# Side-chain replacements in a minibinder against a Holliday junction resolvase

The chosen site on the Burkholderiales Holliday junction resolvase mixes aromatic and aliphatic side chains with acidic and basic ones, across strands, loops and helices. A binder must cover the nonpolar surface without leaving polar groups stranded away from water. All structures and binding outcomes described here came from computational prediction, and none was measured experimentally.

Target sequence: MAGLSRNKGKAGERELARLLADLTGHDVRRRVRQHDGDDDLVGVPGWSIEAKRYKAAPPALVAQWWGQAVEQSRRTNALPALFYRADRADWRVVWPAGLHQSPRPQPLPPGFVDTLTGDPLTWWRMVRGLAAT

Starting binder, an 87-residue miniprotein: MRYFARIRVRAKGYDPDKAEELVKKVLKEFKKKKGYKEDFANALGVPFPDPEDPDKVIFTVIILAPSLSEEDAVELAVLVLKALKKL

Co-folded model of the target and the binder:
């Protein structure tokens, strides 16, 4: 992993924390990480947020990042959301499509094929008020 | 959850940024044309290969528009499908 990716990632996390705080009304903050695999951002109840800020976001890489977001979410028993931003693009969100099924599958299918993507506003509008458990 | 329309799309390609942009443009114009006060939003499902056409993929567009009438939903779906032919 290149050092440029690390620097871009930290700046991206700060940008995203501000965006999510404004969007959700929650106190969203970067966690000081001591280990790989911890959540990048905390403060949105019931959600495990993985943030990726890279030069490019081709579909195969997004799928890989989704796998990381799912793994992270299991450590905190929370719902996974992947936020990513490529250069010259806005933030995009990936989240489980199963949250919007009736009846909701138990467990939620964890695969990338079972996700929705959209902008952060759409994500929040669709998921706010859902049970976090 | 409140969403109104689920649209299945067959396309030669998938670019979520372009697809989202095309759909958002249609939604904005439709809101203005019909006089809706709420902003509509869209989310995309992940594409998978079309079993009937190896050159195409299938994906879903979900539109969040709780106030949309059934008649307008049908018209909107047609407009979204037309716009996504540009993918």
């Amino acid at each position: 992993m290149a050092g440029l990716s690390r620097n871009k990632g930290k700046a991206g996390e700060r940008e995203l924390a501000r965006l999510l705080a404004d969007l959700t009304g929650h106190d969203v903050r970067r966690r000081v990480r001591q280990h790989d695999g911890d959540d990048d951002l905390v403060g949105v109840p019931g959600w495990s947020i993985e943030a990726k800020r890279y030069k490019a976001a081709p579909p195969a890489l997004v799928a890989q990042w989704w796998g990381q977001a799912v793994e992270q979410s299991r450590r905190t028993n929370a719902l996974p959301a992947l936020f990513y931003r490529a250069d010259r693009a806005d933030w995009r969100v990936v989240w489980p499509a199963g949250l919007h099924q009736s009846p909701r599958p138990q467990p939620l299918p964890p695969g990338f094929v079972d996700t929705l993507t959209g902008d952060p506003l759409t994500w929040w509008r669709m998921v706010r008020g859902l049970a976090a458990t | 959850m409140r969403y109104f329309a689920r649209i299945r799309v067959r396309a030669k390609g998938y670019d979520p940024d372009k697809a989202e942009e095309l759909v958002k443009k249609v939604l904005k114009e439709f809101k203005k044309k019909k006089g809706y006060k709420e902003d509509f939003a869209n989310a995309l499902g992940v594409p998978f290969p079309d079993p009937e056409d190896p050159d195409k993929v299938i994906f879903t567009v979900i539109i969040l528009a709780p106030s949309l009438s059934e008649e307008d939903a049908v018209e909107l779906a047609v407009l979204v499908l037309k716009a996504l032919k540009k993918l």

Each trial altered the incumbent, the best design up to that point, and was compared with it. Replacements always refer to the binder, and every residue cited with a number of 84 or above belongs to the target.

## The binder's loops and helix 1

Trial 1 combined Arg2Tyr and Val46Gln, both in loops. Arg2 had no persistent target contact, while Val46 lay against the target's Phe112 and Val113. With these replacements, predicted affinity rose, and the variant became the incumbent. Tyr2 grazed target Arg125, and Gln46 kept the valine's contacts while hydrogen bonding to Thr115. Glutamine's methylenes and amide plausibly suited this mixed surface, although neither replacement was tested alone.

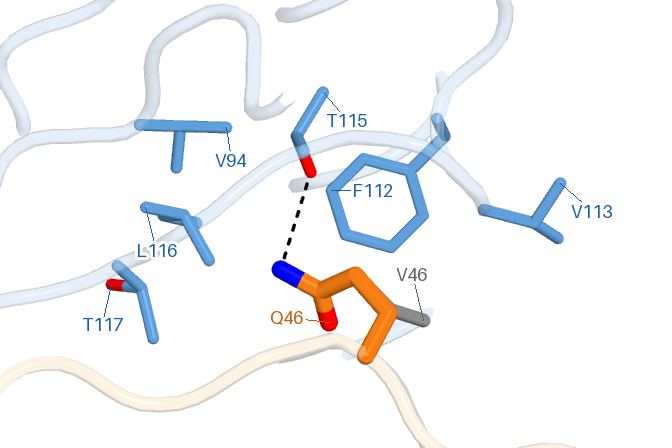
Val46Gln near target Phe112, Val113 and Thr115, with the old side chain gray, the new one orange and target residues blue. Each close-up shows one of several predicted models, with close polar atoms joined by dashes; the description keeps to bonds found in a majority of the models.

Trial 2 introduced Tyr3Asn, Glu20Trp and Ile62Phe. Tyr3, in strand 1, had rested on target His100 and Met126; Glu20, in helix 1, formed a salt bridge with Arg92; and Ile62, in strand 3, touched Leu116. Our calculations indicated that the set disfavored complex formation, and it was discarded. Trp20 lay across Arg92, Gly118 and Asp119, and Phe62 still met Leu116, but Asn3 disengaged. Binder Lys24 also lost its salt bridge to Asp119. The added aromatic bulk apparently did not repay these losses.

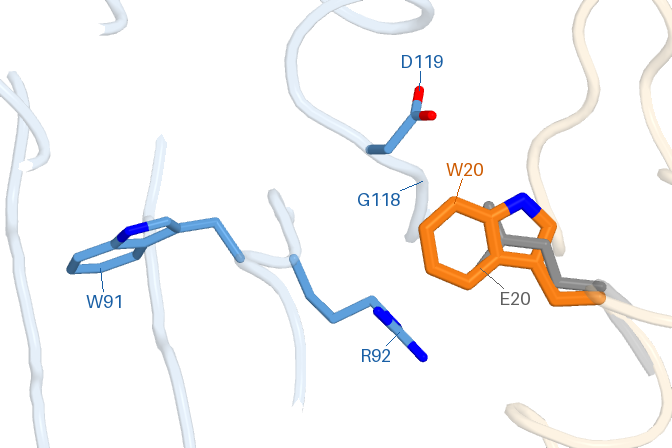
Glu20Trp beside target Trp91, Arg92, Gly118 and Asp119.

## Strand 2 and the surface around target Arg92

Trial 3 made Asp39Asn, Ala41Leu and Ala43Val. The backbone of loop residue Asp39 had hydrogen bonded to target Arg125. In strand 2, Ala41 touched Thr122, and Ala43 touched Trp95 and Leu116. The prediction was a probable improvement, and all three were carried forward. Asn39 left the interface, but Leu41 spanned Thr122 and Arg125, and Val43 met Trp95, Thr122 and Met126. Fuller nonpolar coverage of the target helix may explain the gain.

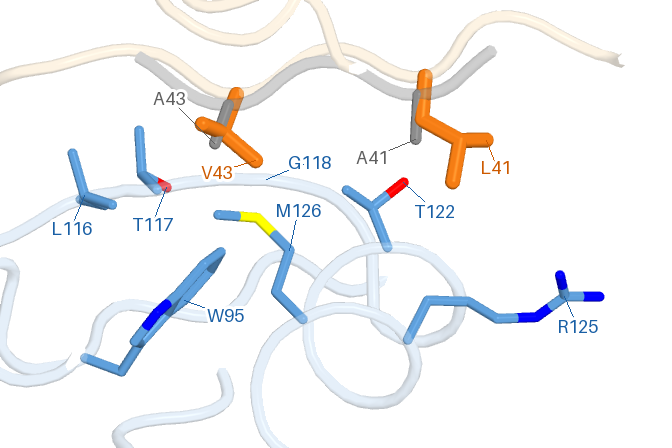
Ala43Val and Ala41Leu near target Trp95, Thr122, Arg125 and Met126.

Trial 4 paired Val43Ala with Ile63Val. Val43 had contacted target Trp95, Thr122 and Met126, whereas Ile63, in strand 3, had no lasting partner. The pair was predicted to be affinity-neutral and was not kept. Ala43 retained only Trp95, and Val63 stayed out of contact. Meanwhile binder Phe4, Leu41 and Ile62 gained Met126, Leu121 and Leu116, respectively. Neighbors seemed able to compensate, suggesting that valine had been dispensable in trial 3.

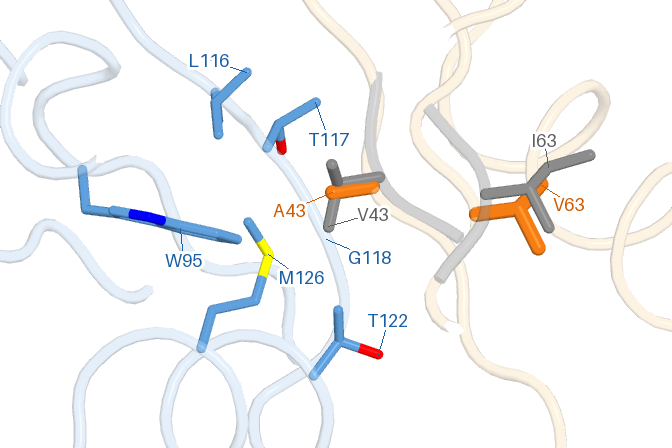
Val43Ala and Ile63Val, with target Trp95, Leu116, Thr122 and Met126.

Trial 5 tested Glu20Leu and Asn42His. Glu20 had paired with target Arg92 and hydrogen bonded to the backbone of Asp119, close to that residue's like charge. Asn42, in strand 2, only brushed Thr122. The variant was predicted to bind about equally well, so the incumbent stood. Leu20 settled against Arg92 and Gly118, His42 remained peripheral, and binder Pro16 and Lys24 lost their respective contacts with Arg92 and Asp119. New packing and relief of repulsion may have offset the lost polar bonds.

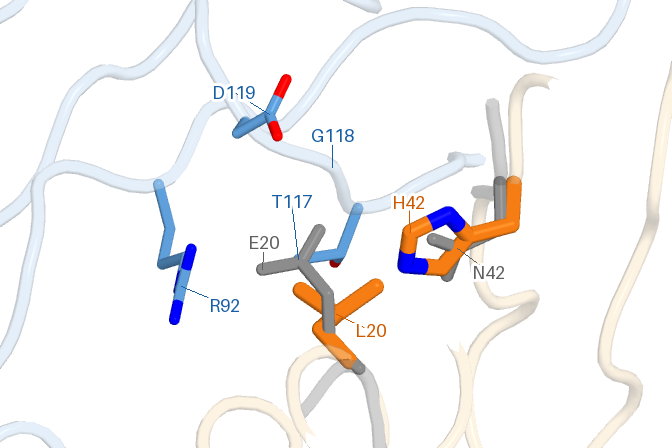
Glu20Leu and Asn42His, with target Arg92, Thr117, Gly118 and Asp119.

Trial 6 combined Pro16Ile with Val43Ala. Pro16, in helix 1, had leaned on target Arg92 and hydrogen bonded to it through the backbone, while Val43 met Trp95, Thr122 and Met126. The result was a better binder by prediction, and it became the incumbent. Ile16 bridged Arg92 and Thr117, and Ala43 kept Trp95. Elsewhere, binder Tyr2 hydrogen bonded to Arg125, and Arg6 to the His100 backbone. Because Val43Ala had appeared in a neutral pair, isoleucine's longer nonpolar reach was the likelier cause, though it was not isolated.

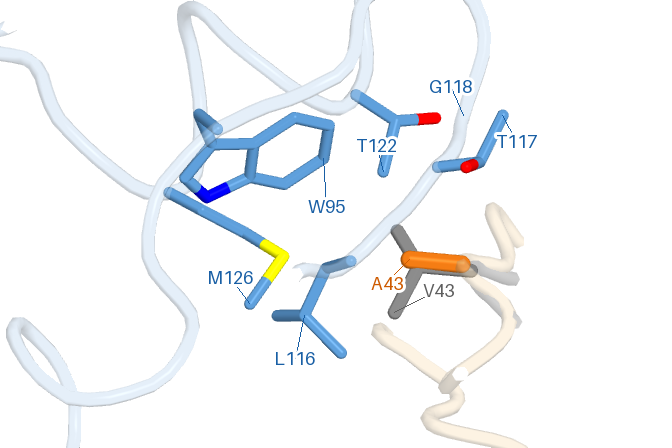
Val43Ala facing target Trp95, Thr122 and Met126.

Trial 7 made Ile16Gly, Ala43Ile and Leu44Thr. Ile16 had covered target Arg92 and Thr117, Ala43 touched Trp95, and Leu44, in strand 2, shared a main-chain hydrogen bond with Thr117. Predicted affinity fell sharply, and the variant was rejected. It could not be placed reliably on the target, so no contacts explained the loss. Glycine may have removed useful packing, or isoleucine may have crowded Trp95.

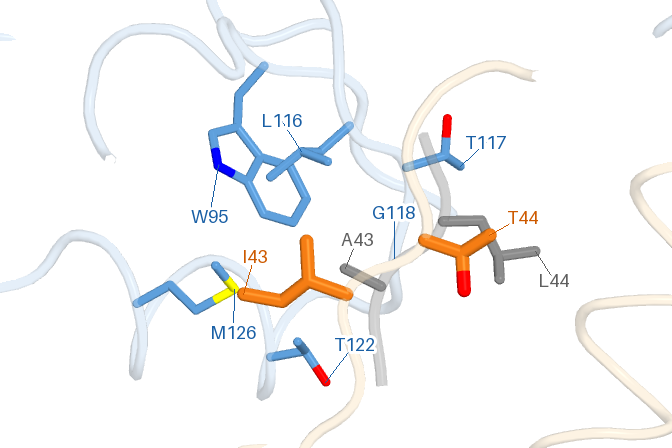
Ala43Ile and Leu44Thr laid onto the earlier design's pose, near target Trp95, Leu116 and Thr117.

## Polar contacts around target Thr115, Thr117 and Arg92

Trial 8 introduced Arg6Met and Gln46Glu. Arg6, in strand 1, had hydrogen bonded to the target's His100 backbone. Gln46 lay on Phe112 and Val113 and hydrogen bonded to Thr115 and Thr117. Our calculations indicated that the pair strongly disfavored complex formation, and it was dropped. The binder shifted, leaving Glu46 without a stable partner and bringing Met6 against Thr117 with a main-chain hydrogen bond. Glutamate lacks the amide's hydrogen bond donor and is costly to bury, which may have contributed alongside the loss of Arg6.

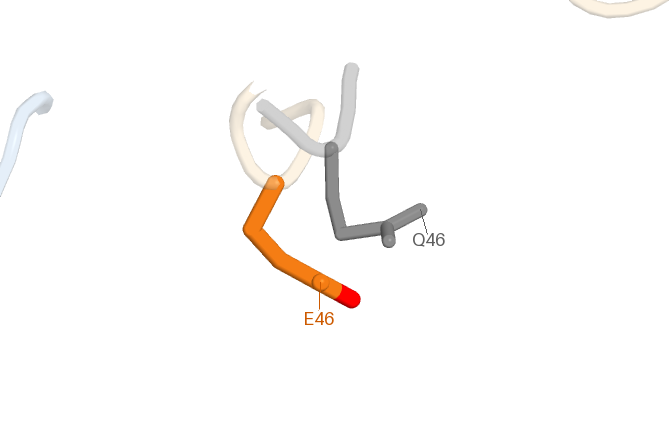
Gln46Glu with the old binder laid onto the new pose, where no target residue is near enough to draw.

Trial 9 paired Asp17Lys with Gln46Arg. Asp17, in helix 1, had formed a salt bridge with target Arg92, and Gln46 engaged Phe112, Val113, Thr115 and Thr117. The prediction was a probable severe impairment, and the incumbent remained. Lys17 scarcely reached Arg92, and binder Ile16 lost it. Arg46 touched Val113 and hydrogen bonded to the Val113 and Thr115 backbones, but gave up Phe112 and Thr117. Charge reversal beside Arg92 and a poorer fit at position 46 were both plausible causes.

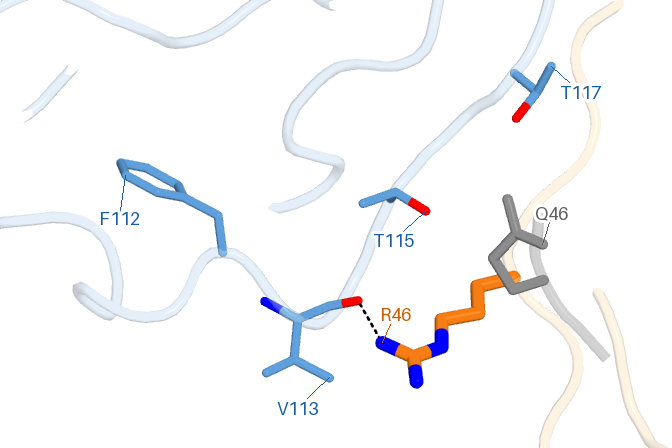
Gln46Arg near target Phe112, Val113, Thr115 and Thr117.

Trial 10 combined Ile16Lys, Leu41Ala and Leu44Ile. Ile16 had contacted target Arg92 and Thr117, Leu41 covered Leu121, Thr122 and Arg125, and Leu44 bonded to the Thr117 backbone. The set was predicted to be strongly affinity-reducing and was discarded. Ile44 preserved the backbone bond. Lys16 kept Thr117 but brought a positive charge close to Arg92, and Ala41 reached only Thr122. Repulsion and lost packing probably acted together.

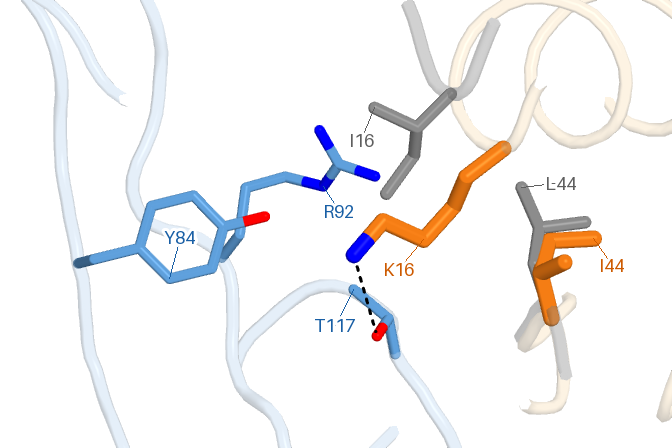
Ile16Lys and Leu44Ile near target Tyr84, Arg92 and Thr117.

## The binder's sheet against the target helix

Trial 11 made Phe4Ile and Ile62Gly. Phe4, in strand 1, had rested on target Met126, and Ile62 on Leu116 and Met126. The variant was predicted to bind far worse and was not kept. No dependable binding arrangement emerged. Shrinking both side chains may have uncovered the nonpolar patch, and glycine could also have destabilized the binder's sheet.

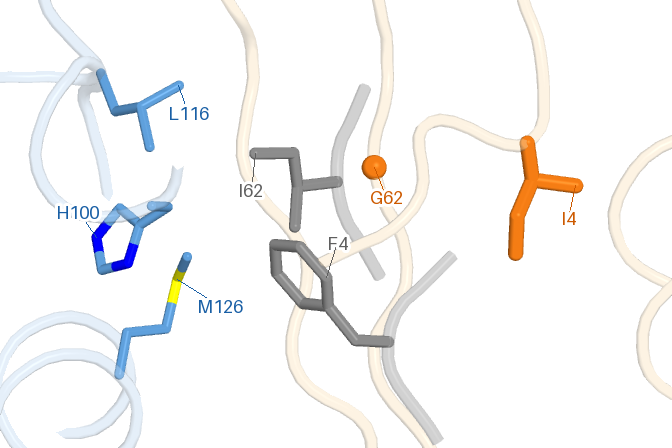
Phe4Ile and Ile62Gly laid onto the earlier design's pose, with target His100, Leu116 and Met126.

Trial 12 tested Asn42Ser and Ala43Arg. Asn42 had skimmed target Gly118 and Thr122, while Ala43 sat against Trp95. The result was a much worse binder by prediction, and it was rejected. Its position on the target was again uncertain. Since position 42 was peripheral and had tolerated histidine, the likelier problem was a long, charged arginine in a largely nonpolar space.

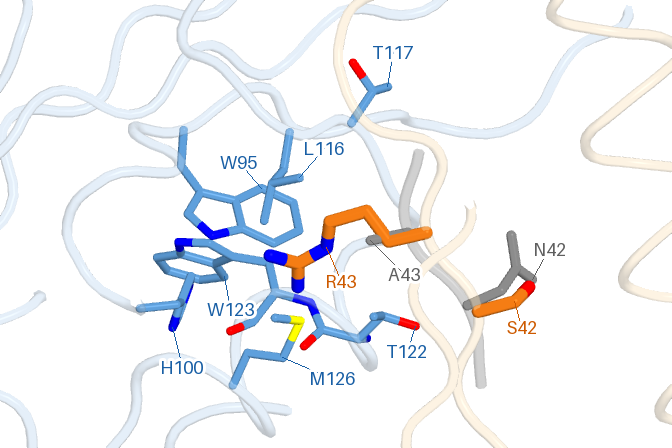
Ala43Arg and Asn42Ser laid onto the earlier design's pose, near target Trp95, Leu116, Thr122 and Met126.

Trial 13 introduced Leu41Arg and Leu44Phe. Leu41 had covered target Leu121, Thr122 and Arg125, and Leu44 paired with the Thr117 main chain. Predicted affinity stayed about where it was, and the incumbent was retained. Phe44 kept the backbone bond. Arg41 lost Arg125 but still touched Leu121 and Thr122, hydrogen bonded to Thr122 and formed a salt bridge with Asp119. Its aliphatic stem apparently stood in for leucine, with no net benefit from the charged tip.

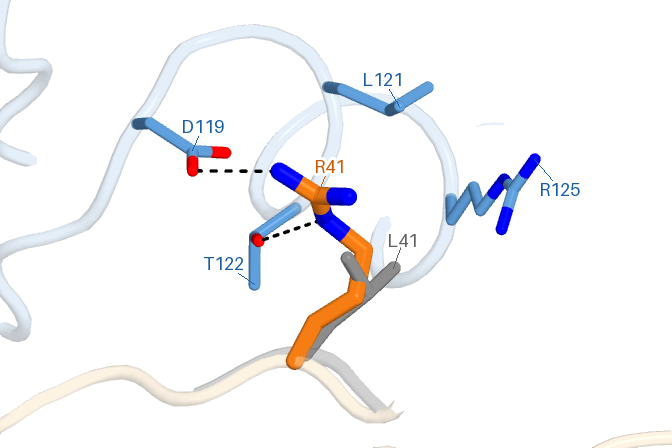
Leu41Arg near target Asp119, Leu121, Thr122 and Arg125.

## The amino terminus and the charged face of helix 1

Trial 14 paired Tyr2Leu with Glu20Asp. Tyr2 had lain against target Arg125 and hydrogen bonded to it, while Glu20 formed a salt bridge with Arg92. Our calculations indicated that the pair was roughly neutral toward complex formation, and it was not adopted. Leu2 still rested on Arg125, whereas the shorter Asp20 hardly reached Arg92. Neither lost polar interaction seemed essential, perhaps because water competed for these groups.

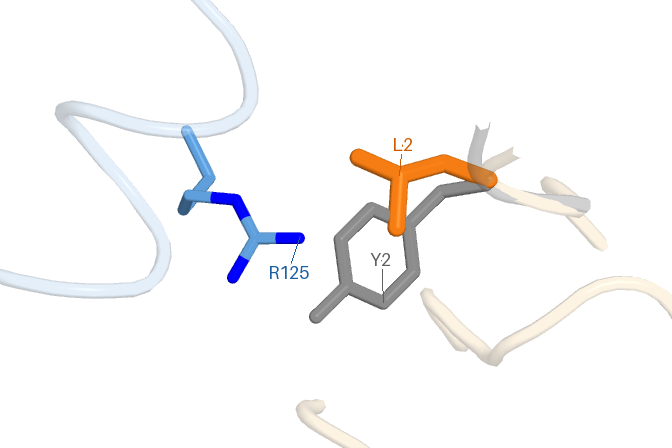
Tyr2Leu beside target Arg125.

Trial 15 combined Glu20Pro, Lys24Glu and Ala43Ser. In helix 1, Glu20 and Lys24 had formed salt bridges with target Arg92 and Asp119, respectively, while Ala43 touched Trp95. A large impairment was predicted, and the set was dropped. The binder adopted a different pose in which none of the new residues held a contact. Proline may have distorted the helix, Glu24 may have repelled Asp119, and serine may have suited Trp95 poorly.

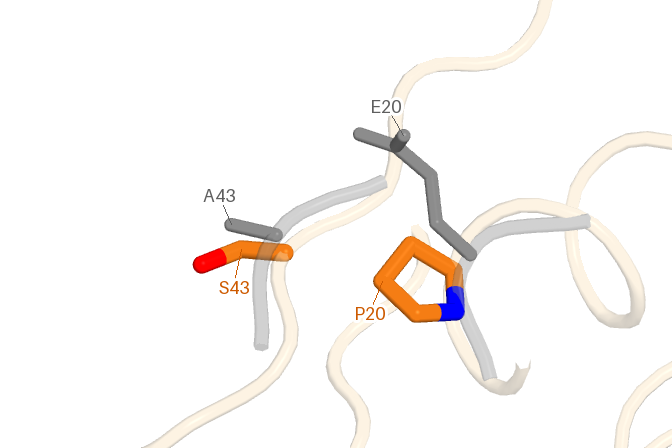
Ala43Ser and Glu20Pro with the old binder laid onto the new pose, where no target residue lies close enough to draw.

Trial 16 made Ile16Asn, Asp17Trp and Ile62His. Ile16 had contacted target Arg92 and Thr117, Asp17 paired with Arg92, and Ile62 covered Leu116 and Met126. The set was predicted to be affinity-reducing, and the incumbent stayed. Asn16 hydrogen bonded to Arg92 but lost Thr117, Trp17 only grazed Arg92, and His62 kept Leu116 alone. The new hydrogen bond probably could not replace the lost salt bridge and nonpolar contacts.

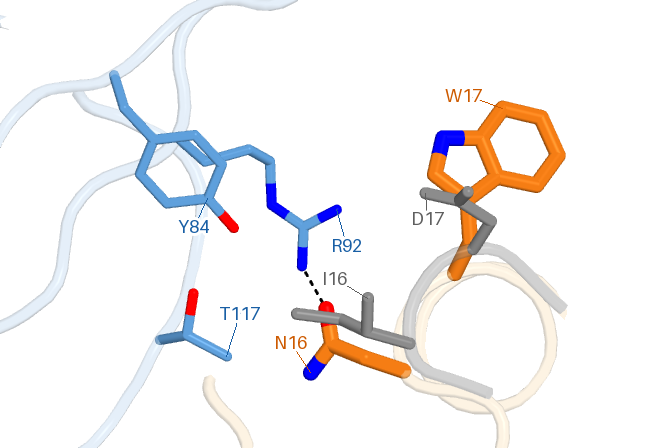
Ile16Asn and Asp17Trp near target Tyr84, Arg92 and Thr117.

## The resulting interface

The best design was that of trial 6, carrying Arg2Tyr, Pro16Ile, Asp39Asn, Ala41Leu and Val46Gln. It was predicted to bind far better than the start, with a confidently modelled interface.

Final binder: MYYFARIRVRAKGYDIDKAEELVKKVLKEFKKKKGYKENFLNALGQPFPDPEDPDKVIFTVIILAPSLSEEDAVELAVLVLKALKKL

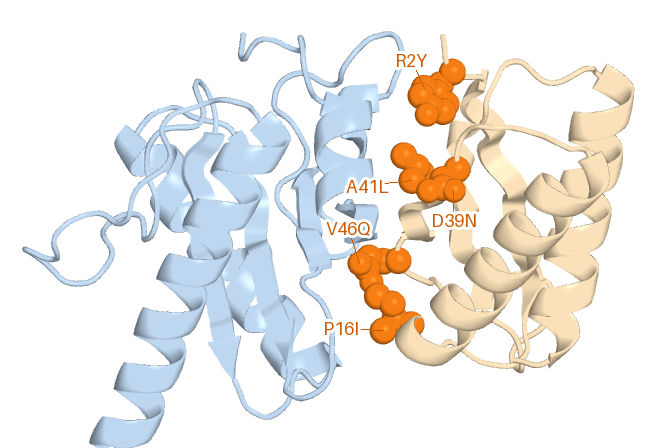
The whole final complex, with the target pale blue, the binder pale orange and side chains differing from the start as orange spheres.

Because replacements came in groups, the preferences at single positions are inferences. The predictions favored nonpolar coverage of the target's Trp95, Leu116, Leu121 and Met126. The binder supplied it through Phe4, Ile62 and Leu64, a long side chain at position 41 (leucine or arginine) and a small nonpolar one at position 43 (alanine or valine). Position 44 anchored strand 2 to target Thr117 through its backbone, with either leucine or phenylalanine.

Around this core, the predictions favored neutral glutamine at binder position 46, and isoleucine at 16 with aspartate at 17 facing target Arg92. Arg6 and Lys24 provided polar links to His100 and Asp119, while positions 2, 20 and 42 tolerated some variation. The features to avoid, each seen in designs with much weaker predicted binding, were positive charge at 16 or 17, either charge at 46, bulk or polarity at 43, glycine at 16 or 62, proline at 20 and an acid at 24.